Client: One phenylalanine stands out on this target, an ACT domain-containing protein from Archaea. It is the only aromatic residue in the patch at issue, and it sits in a helix near the chain's end, beside strands rich in charged residues. The binder is a nanobody.
Target sequence: MQEIQVLVKDKPGELARVTEILGDHGINIRGISSDTRKRGDSFLRIVVNKEDQEKATSLLSISGGYKVKTNTLLFLSLINRPGELAKVAKLLAKQGINVESIYLRGSKKGLSGRPETEVVMNVSDLSGAQKLLKSFVVKK
Starting nanobody: QVQLQESGGGLVQAGGSLRLSCAASGNSFNFNRMGWYRQAPGKEREFVAGIFGADANYADSVKGRFTISRDNAKNTVYLQMNSLKPEDTAVYYCAAREGVEGPAYWGQGTQVTVSS

A model of the two together, with the target as the first chain:
């Protein structure tokens, strides 16, 4: 699963236009966030279902005229208890790996007998994070 | 694709010990999160012990008597069962799931019988 990054002007209506393009073509948005940069640029970060990723990217780049980039997401399973995410964040920070976006998905009792939460991240160094966090990584 | 295989079951007298092994295979599967379950005749399958990385978790009925451990080099999880009681008699299964929403994988089970 990939995160779609859309470079937009920092002006009213850009979120509405981007989401309308996807909606008009029946694409459900599973995650969305916005970063505003100081120099008038913003990124919209969009997660859609895997089967819709190529269509969404194509619609936004070709039909929408946006500059679009995709990033492979890191999937982790953590015990759902205080301090577990902080432990992961500290490990990443020690290795100079930025977390550029993060999504928390679902919590349910795992087969280890602990409640588990799936954490989905876009990180600055995917292969470095996968090696560092090997014990937490969920493979699709 | 992913296979779990239990071994080490058998017949043992009350107060005795057994060590179960769960060997896991499958190159794309992360075996960091595994559990032991048991099912006695006529009863529902119940949680016994689990491991998530370095975190070990136990059902109250076995805490202090059973110890779960892992050998990462062998992709094998162990259940050391001490001070066994007749009520520990069951088929023991190891289980794992990839992520929160992934399919569950179960072993075939190994019989443990504790005689009085």
């Amino acid at each position: 699963m990939q995160e779609i990054q859309v470079l937009v002007k920092d002006k009213p209506g850009e979120l509405a236009r981007v989401t309308e393009i996807l909606g008009d073509h029946g694409i459900n948005i599973r995650g969305i966030s916005s970063d505003t940069r100081k120099r008038g640029d913003s990124f919209l970060r969009i997660v859609v279902n895997k089967e819709d990723q190529e269509k969404a990217t194509s619609l936004l780049s070709i039909s929408g005229g946006y500059k679009v980039k995709t990033n492979t997401l890191l999937f982790l399973s953590l015990i759902n208890r205080p301090g577990e995410l902080a432990k992961v964040a500290k490990l990443l920070a020690k290795q100079g790996i930025n977390v550029e976006s993060i999504y928390l998905r679902g919590s349910k009792k795992g087969l280890s007998g602990r409640p588990e939460t799936e954490v989905v991240m876009n990180v600055s160094d995917l292969s470095g994070a996968q090696k560092l966090l090997k014990s937490f990584v969920v493979k699709k | 694709q992913v296979q779990l295989q239990e071994s080490g079951g058998g017949l043992v007298q009350a107060g005795g010990s057994l060590r179960l092994s769960c060997a896991a295979s499958g190159n794309s599967f992360n075996f960091n999160r595994m559990g032991w379950y048991r099912q006695a005749p006529g009863k529902e399958r119940e949680f016994v012990a689990g491991i998530f990385g370095a975190d070990a978790n136990y059902a109250d009925s076995v805490k202090g008597r059973f110890t779960i451990s892992r050998d990462n080099a062998k992709n094998t999880v162990y259940l050391q069962m001490n001070s066994l009681k007749p009520e520990d008699t069951a088929v023991y299964y190891c289980a794992a799931r990839e992520g929160v929403e992934g399919p569950a994988y179960w072993g075939q089970g190994t019989q443990v019988t504790v005689s009085s």
What does the starting design do there?

Consultant: That residue is F136, counting sequentially along each chain as shown. The binder's R33, in CDR1, hydrogen-bonds to its backbone. In CDR2, the binder's D55 forms salt bridges with target R81 and R114, while CDR3 reaches target K108 and L111. All structures and outcomes here are computed, not measured: a model scores predicted interfaces, and the binding changes are read from those scores. Whether any design really binds is unknown.

Client: Take F52H, in the middle of CDR2. What does swapping one aromatic ring for a more polar one do?

Consultant: The replacement is predicted to be helpful, and H52 joins the incumbent. F52 packs on target S77, L78, I79, S112 and E116. H52 keeps L78, I79 and E116, adds F136, and hydrogen-bonds to the backbone of S77. A likely reason is that histidine stays aromatic yet brings polarity to a spot bordered by serine and glutamate. The gain comes despite the loss of a few CDR1 hydrogen bonds.

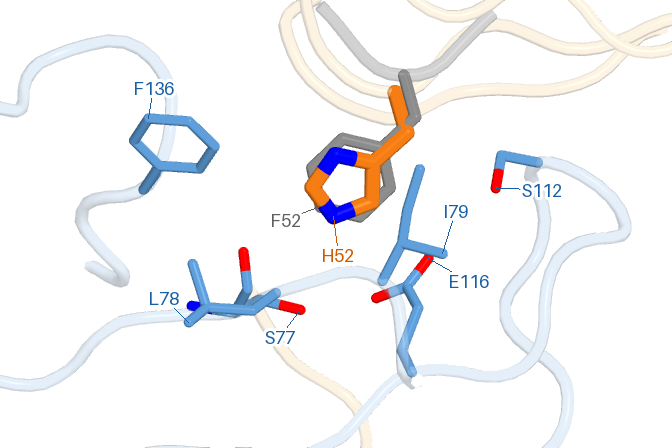
Close-up of F52H near target S77, L78, I79, S112, E116 and F136, with the old side chain gray, the new one orange and the target blue. Each close-up shows one of several predicted models, with close polar atoms joined by dashes; the text counts only contacts that most of the models share.

Client: Next, R33V/G35Y/E101R: two replacements in CDR1 and one in CDR3.

Consultant: This mutant is expected to be a far weaker binder, so the incumbent stands. R33 packs on target S77 and hydrogen-bonds to the backbones of S135, F136 and V137. The model cannot place the mutant reliably, so its new contacts say little. One plausible factor is that valine's side chain cannot hydrogen-bond as R33 does, but the three changes are not separated.

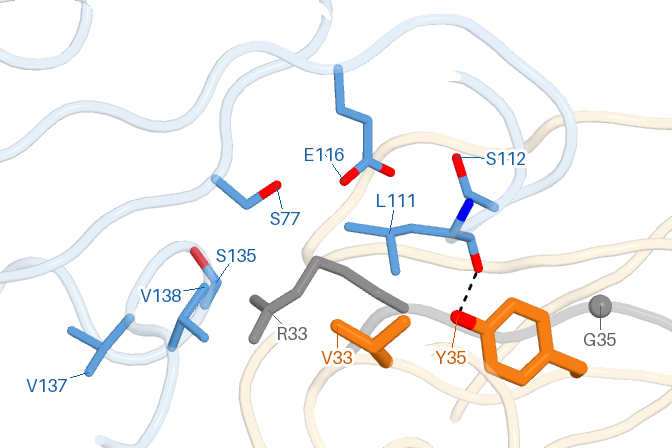
Close-up of R33V and G35Y near target S77, L111, S112, E116, S135, V137 and V138.

Client: What about H52F/R97Q/P103K? It restores the original phenylalanine and alters two CDR3 positions.

Consultant: It heavily underperforms in silico, and H52 stays. F52 still packs on target L78, I79, E116 and F136 but lacks histidine's hydrogen bond to S77. Q97 still packs on L111 and hydrogen-bonds to its backbone, R33 gains a salt bridge with E116, and position 103 has no steady contact either way. Losing histidine's polarity may contribute, but these contacts do not explain so large a drop.

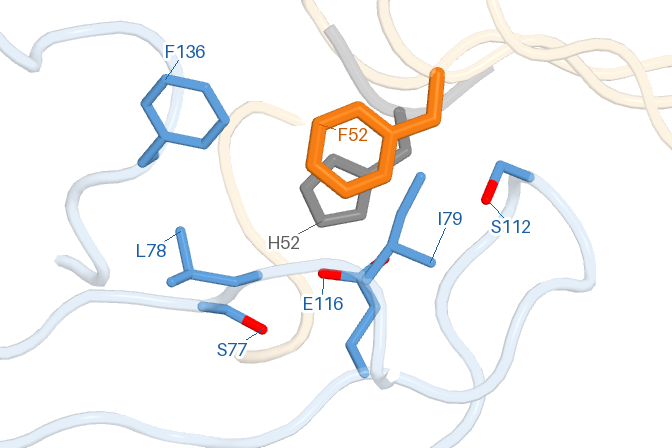
Close-up of H52F near target S77, L78, I79, S112, E116 and F136.

Client: And H52W/A56F/A95I/R97M, which puts larger or greasier side chains into CDR2 and CDR3?

Consultant: By the model, this mutant is much less likely to bind; the incumbent is unchanged. H52's contacts around S77 and F136 are at stake, as is the hydrogen bond from A56's own backbone to target R114. A95 hardly meets L111 to begin with, while R97 packs on it. No trustworthy placement emerges for the mutant. Crowding from several bigger side chains is a reasonable guess, with no single culprit.

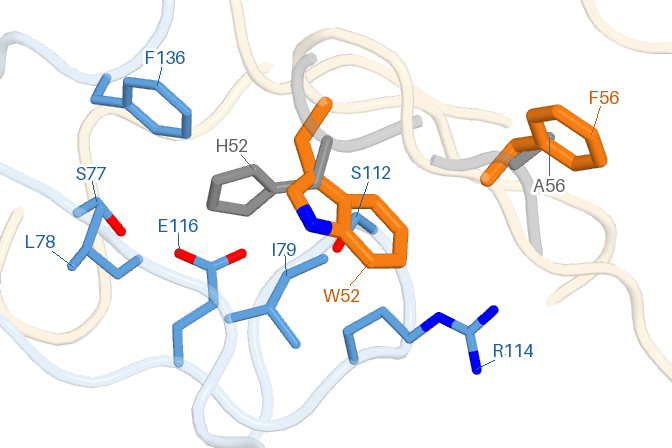
Close-up of H52W and A56F, laid onto the earlier design's pose, near target S77, L78, I79, S112, R114, E116 and F136.

Client: Then G35V/H52L/D55Y/R97M, where CDR2 loses an acid.

Consultant: Strongly harmful, the model predicts, so nothing is carried forward. D55 packs on target I79 and forms salt bridges with R81 and R114. Tyrosine has no negative charge to offer those arginines, which probably hurts. The other three changes may matter too, and the mutant's position on the target is too uncertain to divide the blame.

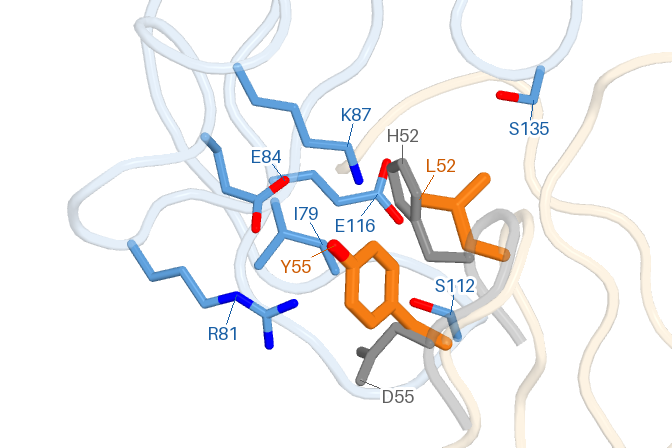
Close-up of H52L and D55Y, laid onto the earlier design's pose, near target I79, R81, E84, K87, S112, E116 and S135.

Client: Consider R33S/R97Q/E101Y. Two arginines go, and CDR3 gains an aromatic.

Consultant: It outperforms the incumbent in silico and replaces it, carrying S33, Q97 and Y101 alongside H52. S33 hydrogen-bonds to target E116 and to the backbones of L111 and S112. Q97 keeps the packing on L111 without R97's positive charge near K108. E101 hardly meets E118, whereas Y101 packs on R105, G106, K108 and E118 and hydrogen-bonds to G106's backbone. Tyrosine's broad aromatic surface may well help, though the three replacements share the credit.

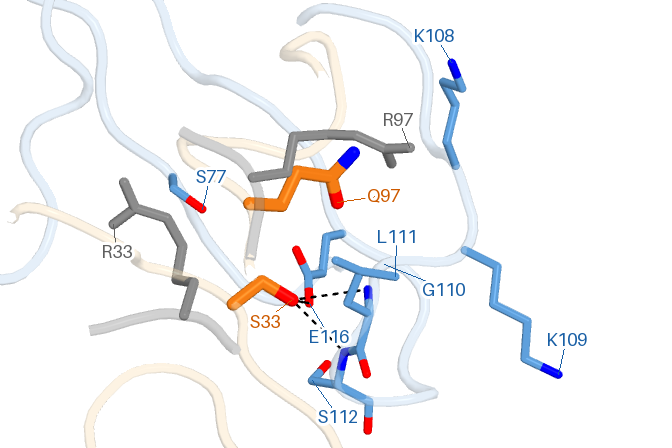
Close-up of R33S and R97Q near target S77, K108, K109, G110, L111, S112 and E116.

Client: On that incumbent, what does N32D/S33K/G50D do? It brings charge into CDR1 and CDR2.

Consultant: A much weaker binder is expected, and the incumbent holds. N32 packs on target S77 and hydrogen-bonds to the backbones of S135, F136 and V137; S33 bonds to E116; G50 only just reaches L111 and S112. With no dependable placement for the mutant, the contacts do not show which new charge does the damage.

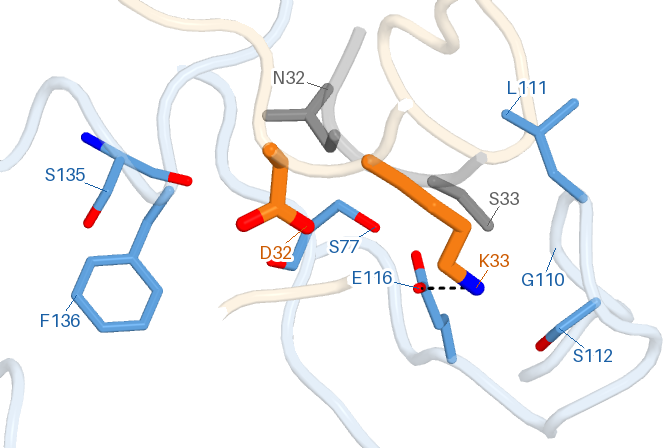
Close-up of N32D and S33K near target S77, G110, L111, S112, E116, S135 and F136.

Client: S28N/I51V/H52Q/D55L mixes two mild changes with two at the heart of CDR2.

Consultant: The model rates it far less likely to bind, so the incumbent remains. Positions 28 and 51 have only marginal contacts before and after. Q52 keeps a hydrogen bond to S77's backbone and packing on L78 and I79, but loses E116. L55 still packs on I79 and R81, without the salt bridges to R81 and R114. Losing that negative charge is the likeliest reason, though H52Q is not ruled out.

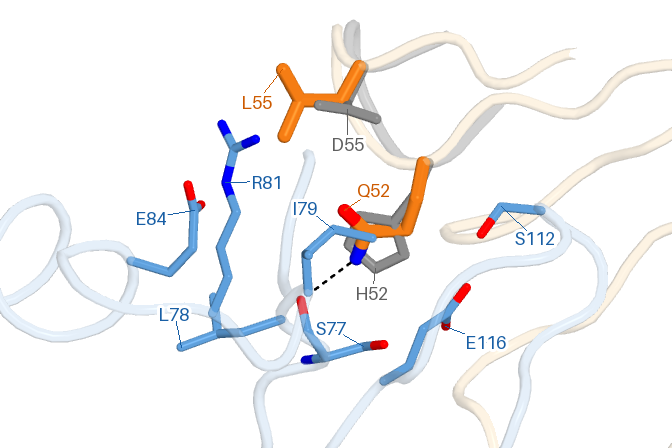
Close-up of H52Q and D55L near target S77, L78, I79, R81, E84, S112 and E116.

Client: Now S28I/N30I/E98A/Y101W, which trades one large aromatic for another in CDR3 and makes three positions less polar.

Consultant: Predicted to be harmless, with no real change either way; the incumbent keeps its place. W101 retains all of Y101's contacts, including the hydrogen bond to G106's backbone. I30 loses N30's hydrogen bonds to the backbones of target K134 and V137, apparently at little net cost. Positions 28 and 98 touch the target only lightly. The similar aromatic surface at 101 probably helps keep things level.

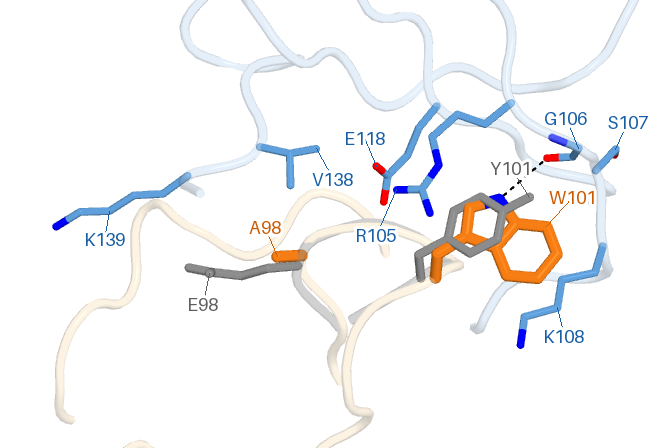
Close-up of Y101W and E98A near target R105, G106, S107, K108, E118, V138 and K139.

Client: Does N30D/Q97W/Y101T fare differently? It puts a small side chain at 101 and a large one at 97.

Consultant: The mutant is predicted to be severely harmful, leaving the incumbent as it is. Y101's packing on R105, G106, K108 and E118 is at risk, as is Q97's on L111, and the model finds no reliable arrangement. Threonine is too small to replace tyrosine's aromatic surface, a plausible part of the loss, but the bulk of W97 could matter as well.

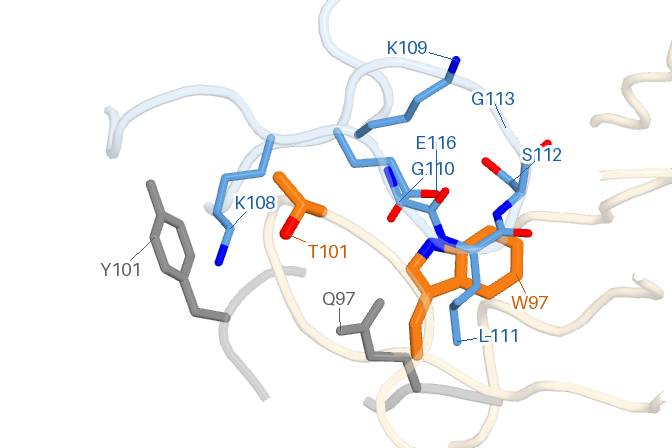
Close-up of Y101T and Q97W, laid onto the earlier design's pose, near target K108, K109, G110, L111, S112, G113 and E116.

Client: Try S28I/N30I/N57D/Y101D, with two new acids, one in CDR2 and one in CDR3.

Consultant: In silico it underperforms by a wide margin, so the incumbent carries on. S28I and N30I also appear in the harmless mutant with W101, so suspicion shifts towards the two aspartates. N57 hydrogen-bonds to S112's backbone and packs on R114. At 101, aspartate gives up the aromatic ring and brings a negative charge towards E118, a likely drawback. The mutant's placement is too doubtful to settle the matter.

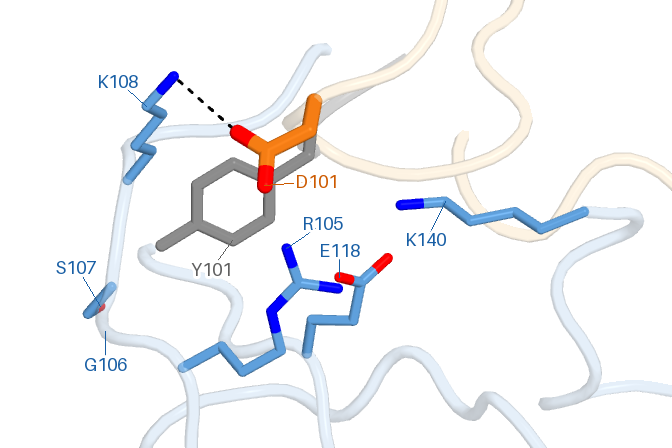
Close-up of Y101D near target R105, G106, S107, K108, E118 and K140.

Client: What of N30D/D55W/Y101L? One acid appears in CDR1 while another leaves CDR2.

Consultant: Expect a far weaker binder, by the model; the incumbent is kept. D30 gains a salt bridge with target K139. W55 packs on I79, R81 and R114 but has no charge to pair with the arginines. L101 loses K108 and the hydrogen bond to G106. The missing salt bridges at 55 are a probable cause, and the new one at 30 evidently does not make up the overall deficit.

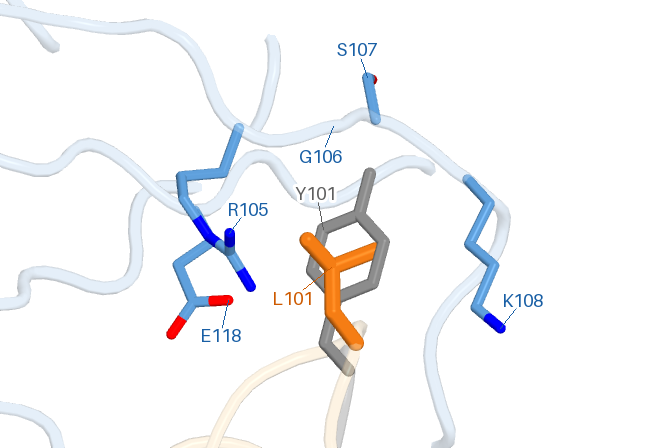
Close-up of Y101L near target R105, G106, S107, K108 and E118.

Client: S33N/A95S/G99T/V100I looks conservative: small changes in CDR1 and CDR3.

Consultant: Small or not, the set is predicted to be very harmful, and the incumbent stays. S33 bonds to E116 and to the backbones of L111 and S112, A95 packs on L111, and V100 packs on K108, E116 and T117. G99 contributes only faint contact. The model loses confidence in where the mutant sits, and the contacts do not explain why such modest replacements cost so much.

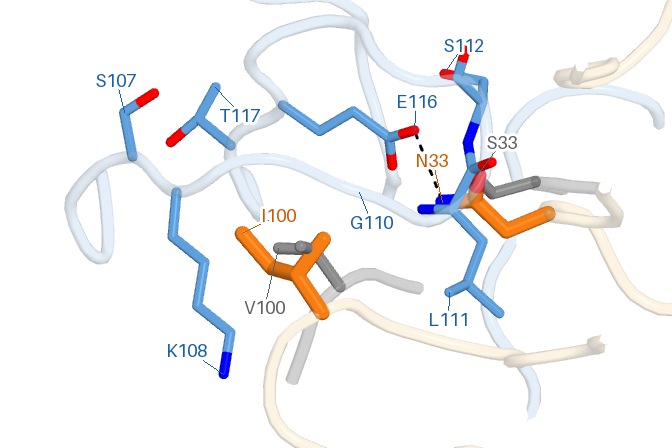
Close-up of V100I and S33N near target S107, K108, G110, L111, S112, E116 and T117.

Client: And S28L/G35A/G53V/E98A, which adds small or greasy side chains across CDR1 and CDR2 and removes an acid from CDR3?

Consultant: This one is expected to be a stronger binder, and all four replacements enter the incumbent. A35 packs on target L111, which G35 hardly meets. V53 packs on S135 and F136, where G53 has no steady contact. A98 and L28 contribute little directly. S33 gives up its bonds to the backbones of L111 and S112. Extra nonpolar contact is a fair explanation, but the four are not tested apart.

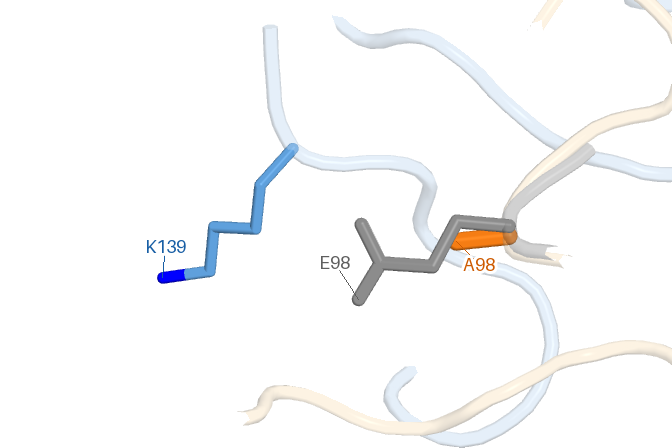
Close-up of E98A near target K139.

Client: A single replacement, then: G50R, at the start of CDR2.

Consultant: Alone, it is predicted to be extremely harmful, and G50 remains. G50 lies close to target L111 and S112 with only slight contact. Arginine is long and charged where glycine has no side chain at all, so a lack of room is the likely reason. The model gives no firm pose to confirm it.

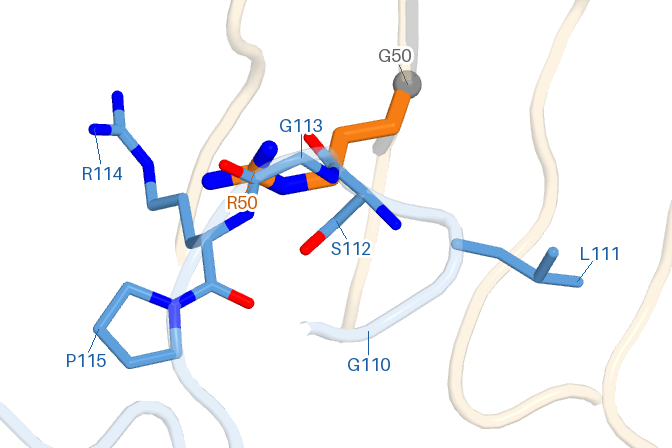
Close-up of G50R, laid onto the earlier design's pose, near target G110, L111, S112, G113, R114 and P115.

Client: N30M/D55Q/Y101K changes one position in each CDR.

Consultant: It is much less likely to bind, by the model, so the incumbent stands. N30 hydrogen-bonds to K134's backbone, D55 pairs with R81 and R114, and Y101 packs on R105, K108 and E118. Glutamine is polar but uncharged, so it cannot replace D55's salt bridges, one probable reason. K101 also brings positive charge towards R105 and K108. The mutant's own contacts are unreliable.

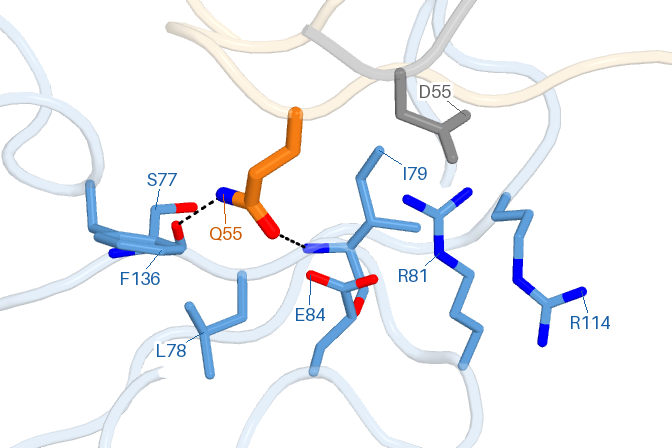
Close-up of D55Q near target S77, L78, I79, R81, E84, R114 and F136.

Client: Which design comes out best overall?

Consultant: The incumbent with F52H, R33S/R97Q/E101Y and S28L/G35A/G53V/E98A. It is predicted to be a far stronger binder than the start, with moderate confidence in its modelled interface.
Best design: QVQLQESGGGLVQAGGSLRLSCAASGNLFNFNSMAWYRQAPGKEREFVAGIHVADANYADSVKGRFTISRDNAKNTVYLQMNSLKPEDTAVYYCAAQAGVYGPAYWGQGTQVTVSS

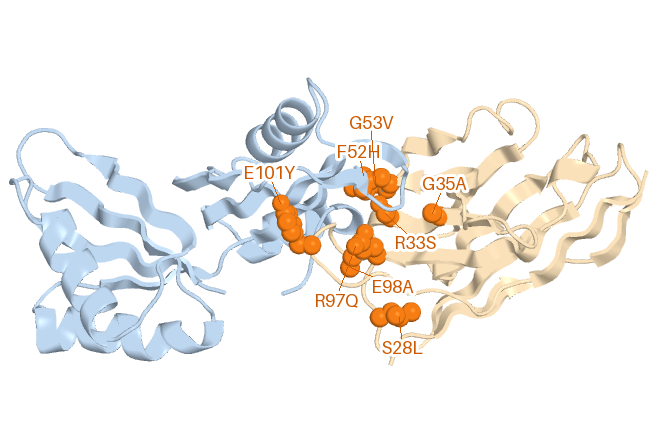
The whole final complex, with the target pale blue, the binder pale orange and the side chains that differ from the start shown as orange spheres.

Client: So what does this target want from a binder?

Consultant: The predictions favor a negative charge at 55, facing target R81 and R114: every uncharged substitute there belongs to a failing mutant, though never alone. At 52 they favor histidine, which is polar and aromatic, beside S77, L78, I79 and E116; its gain over phenylalanine is the one improvement seen in isolation. At 101 they favor a large aromatic against R105, K108 and E118. Tyrosine arrives in a winning set and tryptophan is tolerated, while threonine, aspartate, leucine and lysine all appear in losing ones.

In CDR1, N32 and a small polar S33 suit the backbones near F136 and the acid E116, respectively. N30 seems less critical, since isoleucine is tolerated there in one set. Around L111, small or uncharged side chains at 35, 95 and 97 fit best, and V53 offers nonpolar contact to F136, though its share of the gain is unproven.

What to avoid most clearly is bulk at G50, where arginine fails by itself. Larger residues at 35, and even modest changes at 95 and 100, occur only in losing sets, so they call for caution rather than a firm rule.